The starting design is a 64-residue minibinder that lays two helices against a largely helical surface of its target, a TetR-family transcriptional regulator from Thermanaerovibrio.

Target sequence: MKLSERKRSLMESVTRDALYEAAVGLLREEGWKGFTMGKLAARAGVAKGTVYNYFDGKGDVLFFVMERNGMRTAEALKSLADRVEAGEADPVEALGEALQVATSGMYRNRHVIAAIARAFEDDPRLLARKRSCQDPKHPLVTIRDSMLRILEAGVRSGGLVEVDPRGAEAVIHCTMMGLGRLLAMEDRDSHGMGQEDISSLLTRIILHGLRRRGAEL

Starting binder: FFDDFLDLLESLLEAFRDSGVNDEDFSSIVFFLYEASFDYLVSNGDLSDEDAEKLIKLFKKFFS

Modelled complex:
Amino acid sequence: MKLSERKRSLMESVTRDALYEAAVGLLREEGWKGFTMGKLAARAGVAKGTVYNYFDGKGDVLFFVMERNGMRTAEALKSLADRVEAGEADPVEALGEALQVATSGMYRNRHVIAAIARAFEDDPRLLARKRSCQDPKHPLVTIRDSMLRILEAGVRSGGLVEVDPRGAEAVIHCTMMGLGRLLAMEDRDSHGMGQEDISSLLTRIILHGLRRRGAEL
Amino acid sequence: FFDDFLDLLESLLEAFRDSGVNDEDFSSIVFFLYEASFDYLVSNGDLSDEDAEKLIKLFKKFFS
Repeated sequence: MKLSERKRSLMESVTRDALYEAAVGLLREEGWKGFTMGKLAARAGVAKGTVYNYFDGKGDVLFFVMERNGMRTAEALKSLADRVEAGEADPVEALGEALQVATSGMYRNRHVIAAIARAFEDDPRLLARKRSCQDPKHPLVTIRDSMLRILEAGVRSGGLVEVDPRGAEAVIHCTMMGLGRLLAMEDRDSHGMGQEDISSLLTRIILHGLRRRGAEL
Repeated sequence: FFDDFLDLLESLLEAFRDSGVNDEDFSSIVFFLYEASFDYLVSNGDLSDEDAEKLIKLFKKFFS
């Protein structure tokens, strides 16, 4: 790789990082209706033309935020799945850790997740676009595939019940999406079961429902 | 796939109901899990009318 290509690639990466942080902040502070490409550029410290070099409009920015938002969780779950397949981690214990990682990430990002959900409510064209986009390297695909690898290992080992791992992953996915919507609602802490309590309960219920009990004593 | 999905989802909802959560929290869990399940199934392919009816019938057990 030529030096000029490496320099250009590094500068694009730095600019994309700045645009991600600016987009997240703007979404949290002003929501989807208040989100404009001009405000994004100003917050990122770049010219508006620079933003349009990366994105055709604010819809593109939203999908970029969705992609980047999952990267930390994707890396963690892939590492767990790799260890399980290498025989370095127990699949049932790894499933419990994967659920904790996923709920932690969802809690940490709950306001961004809520802003994304509100954007989909405010702009029906985003759902149509989501259906037409498929990227096998997307962090959400990595999350799904890593969870599947852990579940497959758990079923194969006899530590989990005999179910189709794809069905189990689908239930986990839907539960996490539903939990994200619930945790983004204001006043959840005032209902006697805080956001962290709900996350902990969900993890325990999923793990209890999937763990195969040993021979009864 | 779909039968295991429904069975696990029903077991999850029963466990939430039996966990001691109050009725308001349980109603919210049922509602958001229902929405997430439909969004997931539609996004990942065609949801047949038969399977949609099975999903609705499942969630009706927990609405009220």

The binder's first helix presents F5, L8, L12 and F16 to a mostly hydrophobic face, while its second brings F32, L33, A36 and Y40 against target residues 170–185. Below, every residue numbered above 64 is the target's. All structures and effects on binding are computed, not measured. Each mutant is built on, and compared with, the best design so far, called the template.

## Mutant 1: F1M

The binder's N-terminal F1 rests on target R166, G167 and A170 and makes a backbone hydrogen bond to D164. With F1M, predicted affinity is far lower. Methionine keeps only the R166 contact, suggesting that a flat ring covers this patch better than a flexible chain.

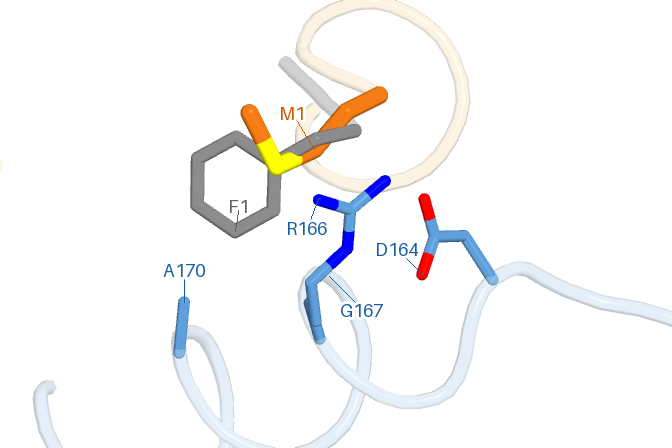
F1M beside target D164, R166, G167 and A170, with the old side chain gray, the new one orange and target residues blue. The close-ups each come from a single predicted structure, whose polar contacts are dashed; the text counts only contacts that most of the models share.

## Mutant 2: F16D and E35L

F16D replaces a ring lying against target L201, L202 and I205, while E35L removes a salt bridge to R181. The mutant ranks far lower and has no reliable pose. Burying a charge among hydrophobic residues is a plausible cause, though the two effects cannot be separated.

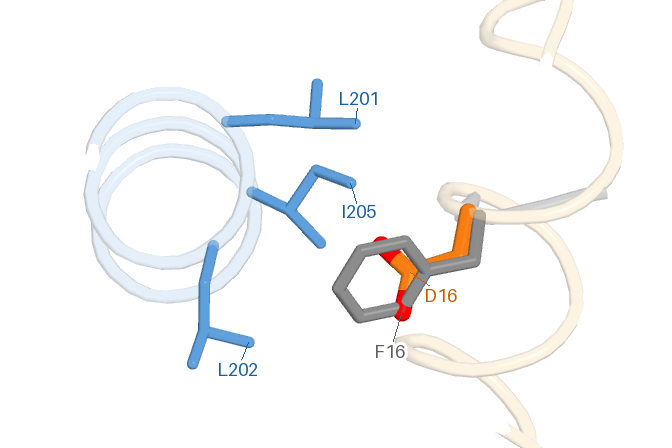
F16D laid onto the template's pose, near target L201, L202 and I205.

## Mutant 3: F32I

F32I alters the ring spanning target G178, R181, L182 and M185. The modelled interaction gets much weaker, and the binder's placement becomes uncertain. Hydrophobicity alone seems insufficient, perhaps because isoleucine cannot reach across the patch.

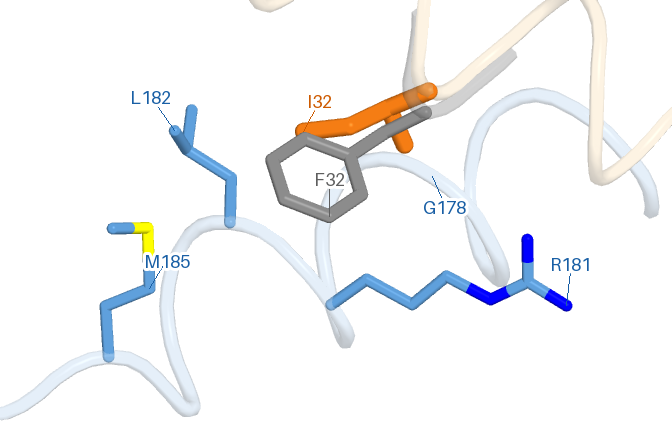
F32I with target G178, R181, L182 and M185.

## Mutant 4: F16N

F16N puts a neutral amide in place of the ring that meets target L201, L202 and I205. This is expected to be a far weaker binder. No dependable pose emerges, but the result suggests that trading this nonpolar bulk for polarity is costly even without a charge.

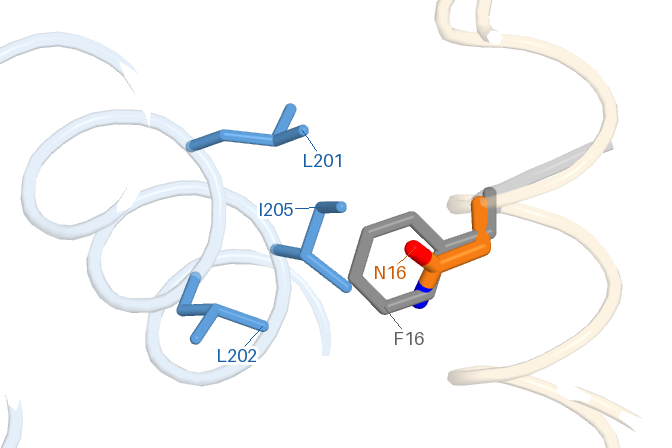
F16N with target L201, L202 and I205.

## Mutant 5: L8F and S19P

L8F enlarges a side chain touching target V163, A168 and L210, and S19P changes one touching L201. Predicted affinity falls sharply, leaving no trustworthy pose. The ring may crowd its site, or proline may distort the first helix.

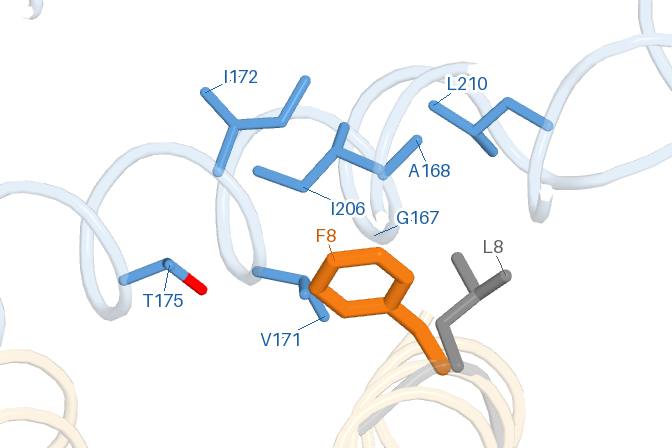
L8F laid onto the template's pose, among target A168, V171, I206 and L210.

## Mutant 6: E35I

E35I swaps the glutamate that pairs with target R181 for a nonpolar residue. The mutant ranks higher and becomes the template. I35 makes no steady contact with the target, so the contacts do not explain the gain, although the salt bridge appears dispensable.

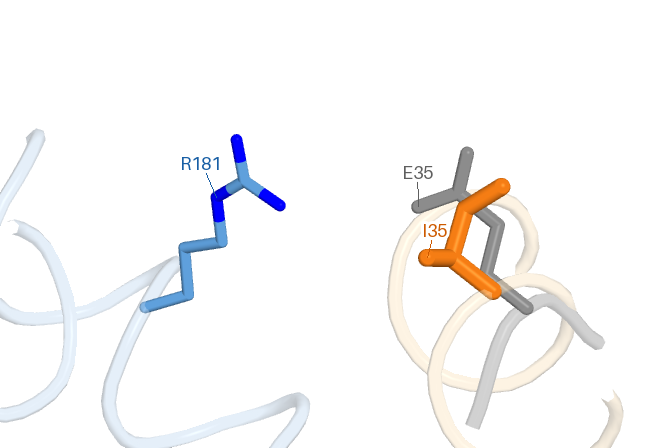
E35I beside target R181.

## Mutant 7: F1M

F1M is now made alongside the retained I35, where F1 still meets target D164, R166, G167 and A170. Again the modelled interaction gets far weaker. Methionine touches only R166, reinforcing the case for a ring here.

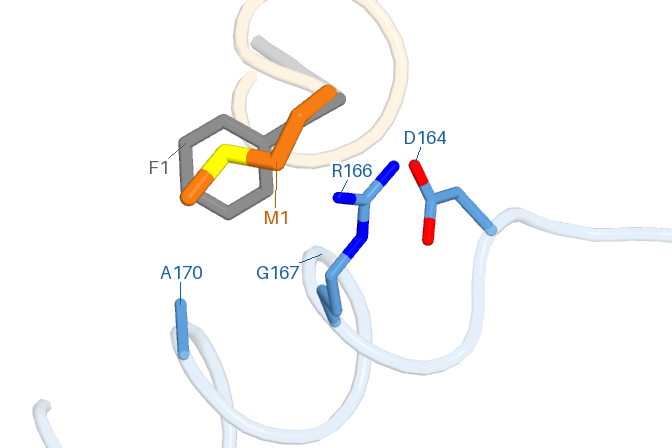
F1M with target D164, R166, G167 and A170.

## Mutant 8: L9M and D25T

L9M changes a leucine that only grazes target V171, and D25T removes a negative charge near target E186. Predicted affinity is higher, and both edits join E35I in the template. M9 settles against V171, T25 brushes H191 and M193, and binder L33 gains contact with L179. Closer packing, reduced repulsion or both could be responsible.

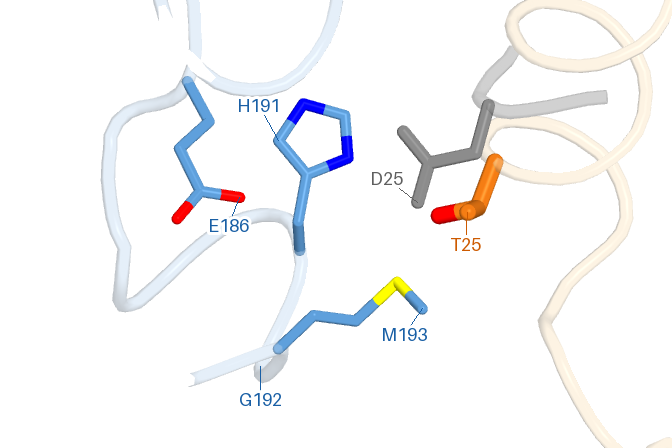
D25T near target E186, H191 and M193.

## Mutant 9: S28E

S28E lengthens and charges a side chain resting on target L182. The ranking is about the same, so the template stays. E28 keeps that contact but lies near the negative E186, apparently at little net cost.

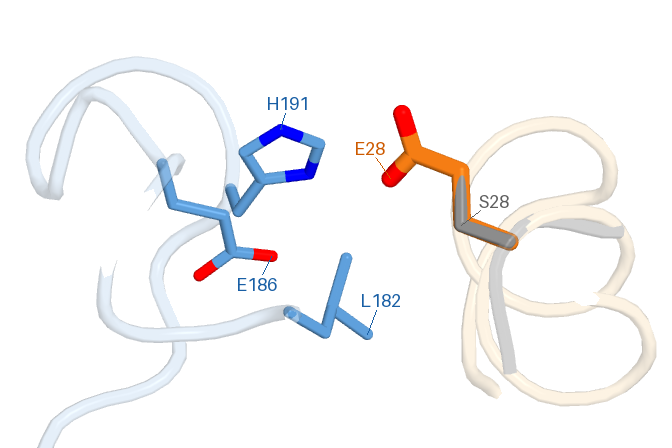
S28E with target L182, E186 and H191.

## Mutant 10: F16L and Y40F

F16L shrinks the residue now contacting target L179, L201, L202 and I205, while Y40F removes the hydroxyl from a ring on A170, H173 and C174. The result is expected to be a weaker binder. L16 loses L179 and L202, and binder L12, S28 and I29 also lose contacts. F40 keeps its partners and adds R144, making F16L the likelier, though unproven, cause.

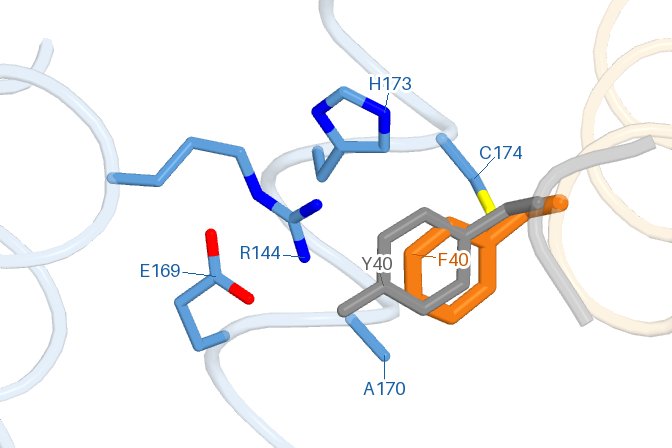
Y40F with target R144, A170, H173 and C174.

## Mutant 11: L33F and S37R

L33F enlarges a residue seated on target T175, G178 and L179, and S37R replaces a serine just within reach of C174. This pair ranks much lower and cannot be placed with confidence. Either bulky side chain could hold the second helix away from the target.

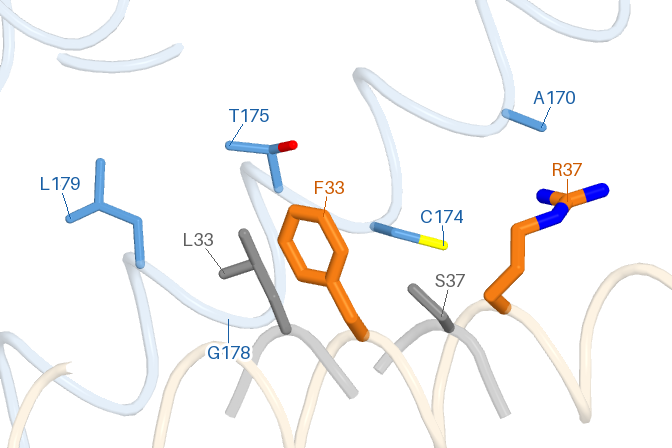
L33F and S37R facing target C174, T175, G178 and L179.

## Mutant 12: F5N and L12I

F5N removes the ring covering target A170, V171 and C174, while L12I reshapes a contact with T175 and I205. Predicted affinity drops steeply, and the pose is unresolved. Losing the hydrophobic ring is the more drastic change and the likelier explanation, but L12I may contribute.

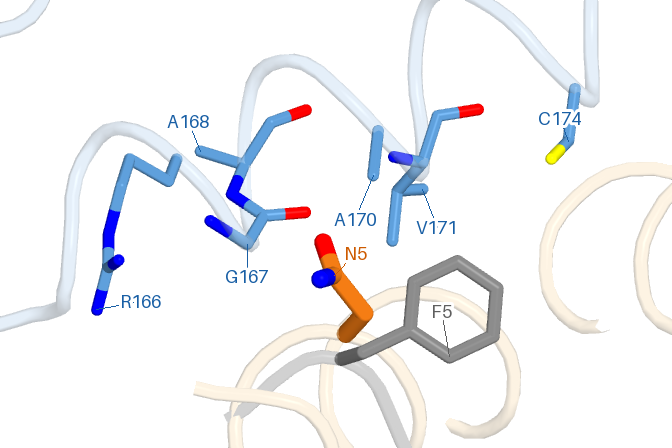
F5N laid onto the template's pose, near target A170, V171 and C174.

## Mutant 13: L12V and A36V

L12V shortens the side chain on target T175 and I205, and A36V enlarges the one on C174. The modelled interaction is essentially unchanged, and neither edit is kept. V12 gives up T175, whereas V36 adds M177 and G178, so losses and gains may cancel.

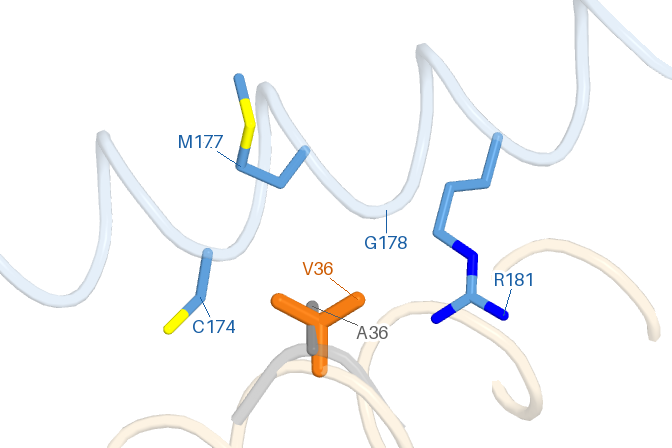
A36V with target C174, M177, G178 and R181.

## Mutant 14: L8R and S19N

L8R puts a charge where leucine meets target A168 and L210, and S19N changes a serine that skims L201. The mutant ranks about level with the template, which stands. R8 lies along V163 and V171 and hydrogen-bonds to the G209 backbone, while N19 touches L201 and I205 and hydrogen-bonds to R204. These contacts may compensate for the missing leucine.

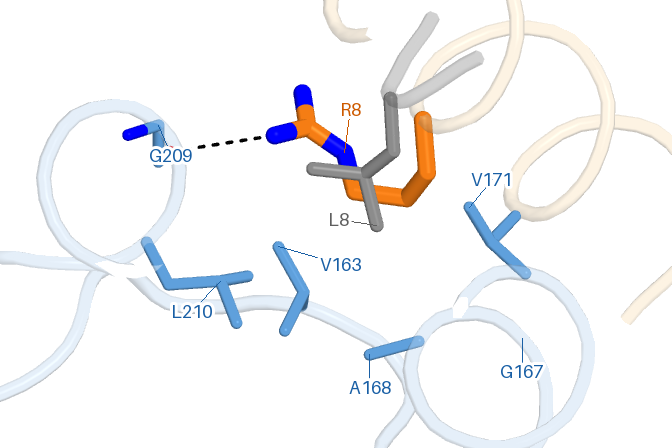
L8R among target V163, V171, G209 and L210.

## Mutant 15: L33I

L33I moves the branch point of the side chain against target T175, G178 and L179. Predicted affinity hardly moves, and leucine stays. I33 retains only T175, but new contacts from binder L12, A36 and S37 may make up the difference.

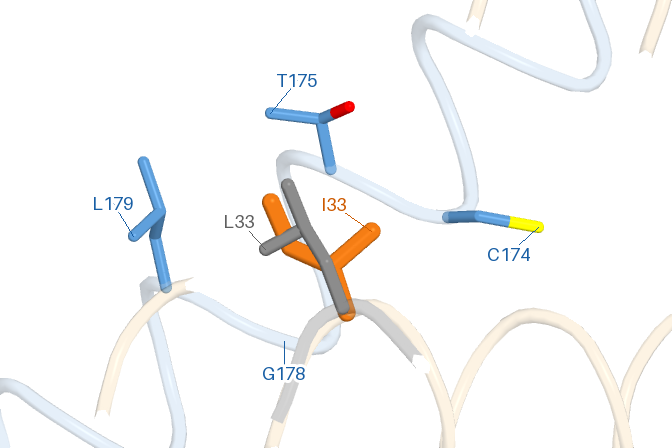
L33I with target C174, T175, G178 and L179.

## Mutant 16: S43D

S43D adds a negative charge where serine makes a backbone hydrogen bond to target R131. There is no clear change in rank, so the edit is dropped. D43 forms salt bridges with K130 and R131, while binder V42 loses its hydrogen bond to R131. That loss, or competition from water, may offset the new ion pairs.

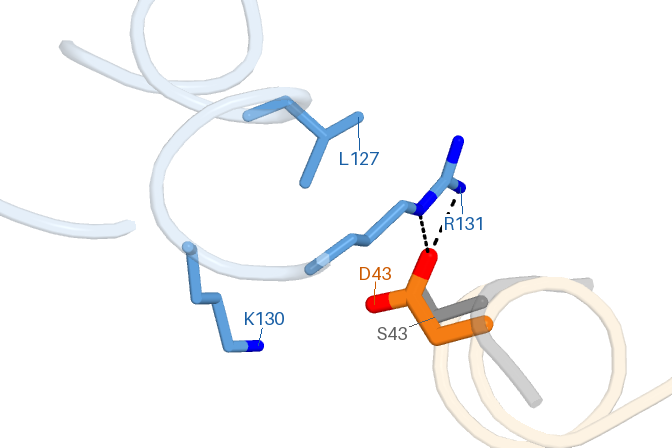
S43D near target L127, K130 and R131.

## Mutant 17: F1H and F32W

F1H changes the ring on target R166, G167 and A170, and F32W the ring on G178, R181, L182 and M185. The mutant is expected to bind about as well as the template and does not replace it. H1 meets D164, R166 and G167, and W32 keeps the old partners. Unlike F1M and F32I, both edits preserve aromatic rings, which may be why they are tolerated.

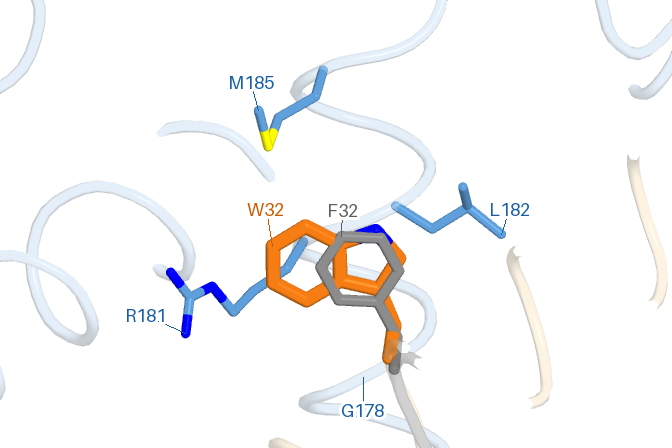
F32W with target G178, R181, L182 and M185.

## Mutant 18: L8F and F32I

L8F adds a ring beside target A168 and L210, while F32I removes the one over G178, R181, L182 and M185. The modelled interaction gets weaker. F8 gains V171, I206 and G209, but I32 loses R181 and M185. Given its earlier result alone, F32I is probably the main cost.

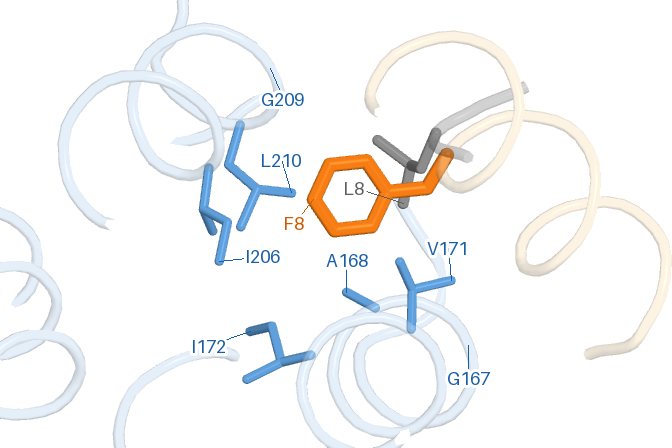
L8F among target A168, V171, I206, G209 and L210.

## The final design and its lessons

The best design is mutant 8, carrying L9M, D25T and E35I. It ranks far higher than the start, and its interface is predicted with confidence.

Final binder: FFDDFLDLMESLLEAFRDSGVNDETFSSIVFFLYIASFDYLVSNGDLSDEDAEKLIKLFKKFFS

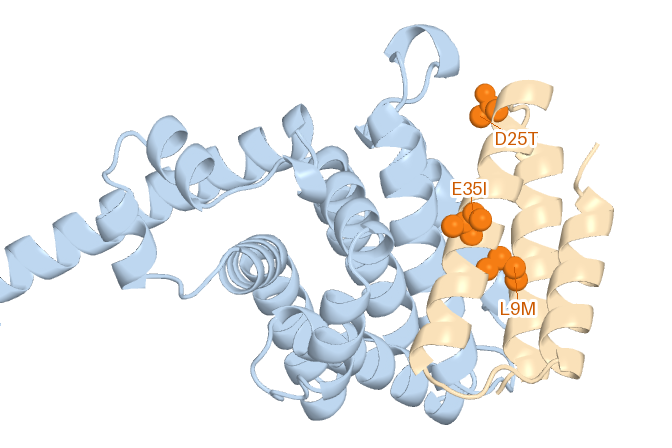
The final complex, with the target pale blue, the binder pale orange and the side chains changed by L9M, D25T and E35I as orange spheres.

The predictions favor an interface carried by aromatic binder residues: F1 on target R166, G167 and A170, F16 among L179, L201, L202 and I205, and F32 across G178, R181, L182 and M185. F5 and Y40 cover the area around A170 and C174, though neither is tested alone. Between these rings, moderately sized aliphatic side chains suit binder positions 12 and 33, and a small one suits 36.

At the margins, the predictions favor isoleucine over glutamate at 35, and methionine at 9 together with threonine at 25, while extra salt bridges at 43 bring no clear gain. They argue against giving up the rings at 1 and 32 or making 16 polar. Less certainly, because the evidence comes from paired edits, they also disfavor a polar residue at 5, proline at 19 and added bulk at 33 and 37.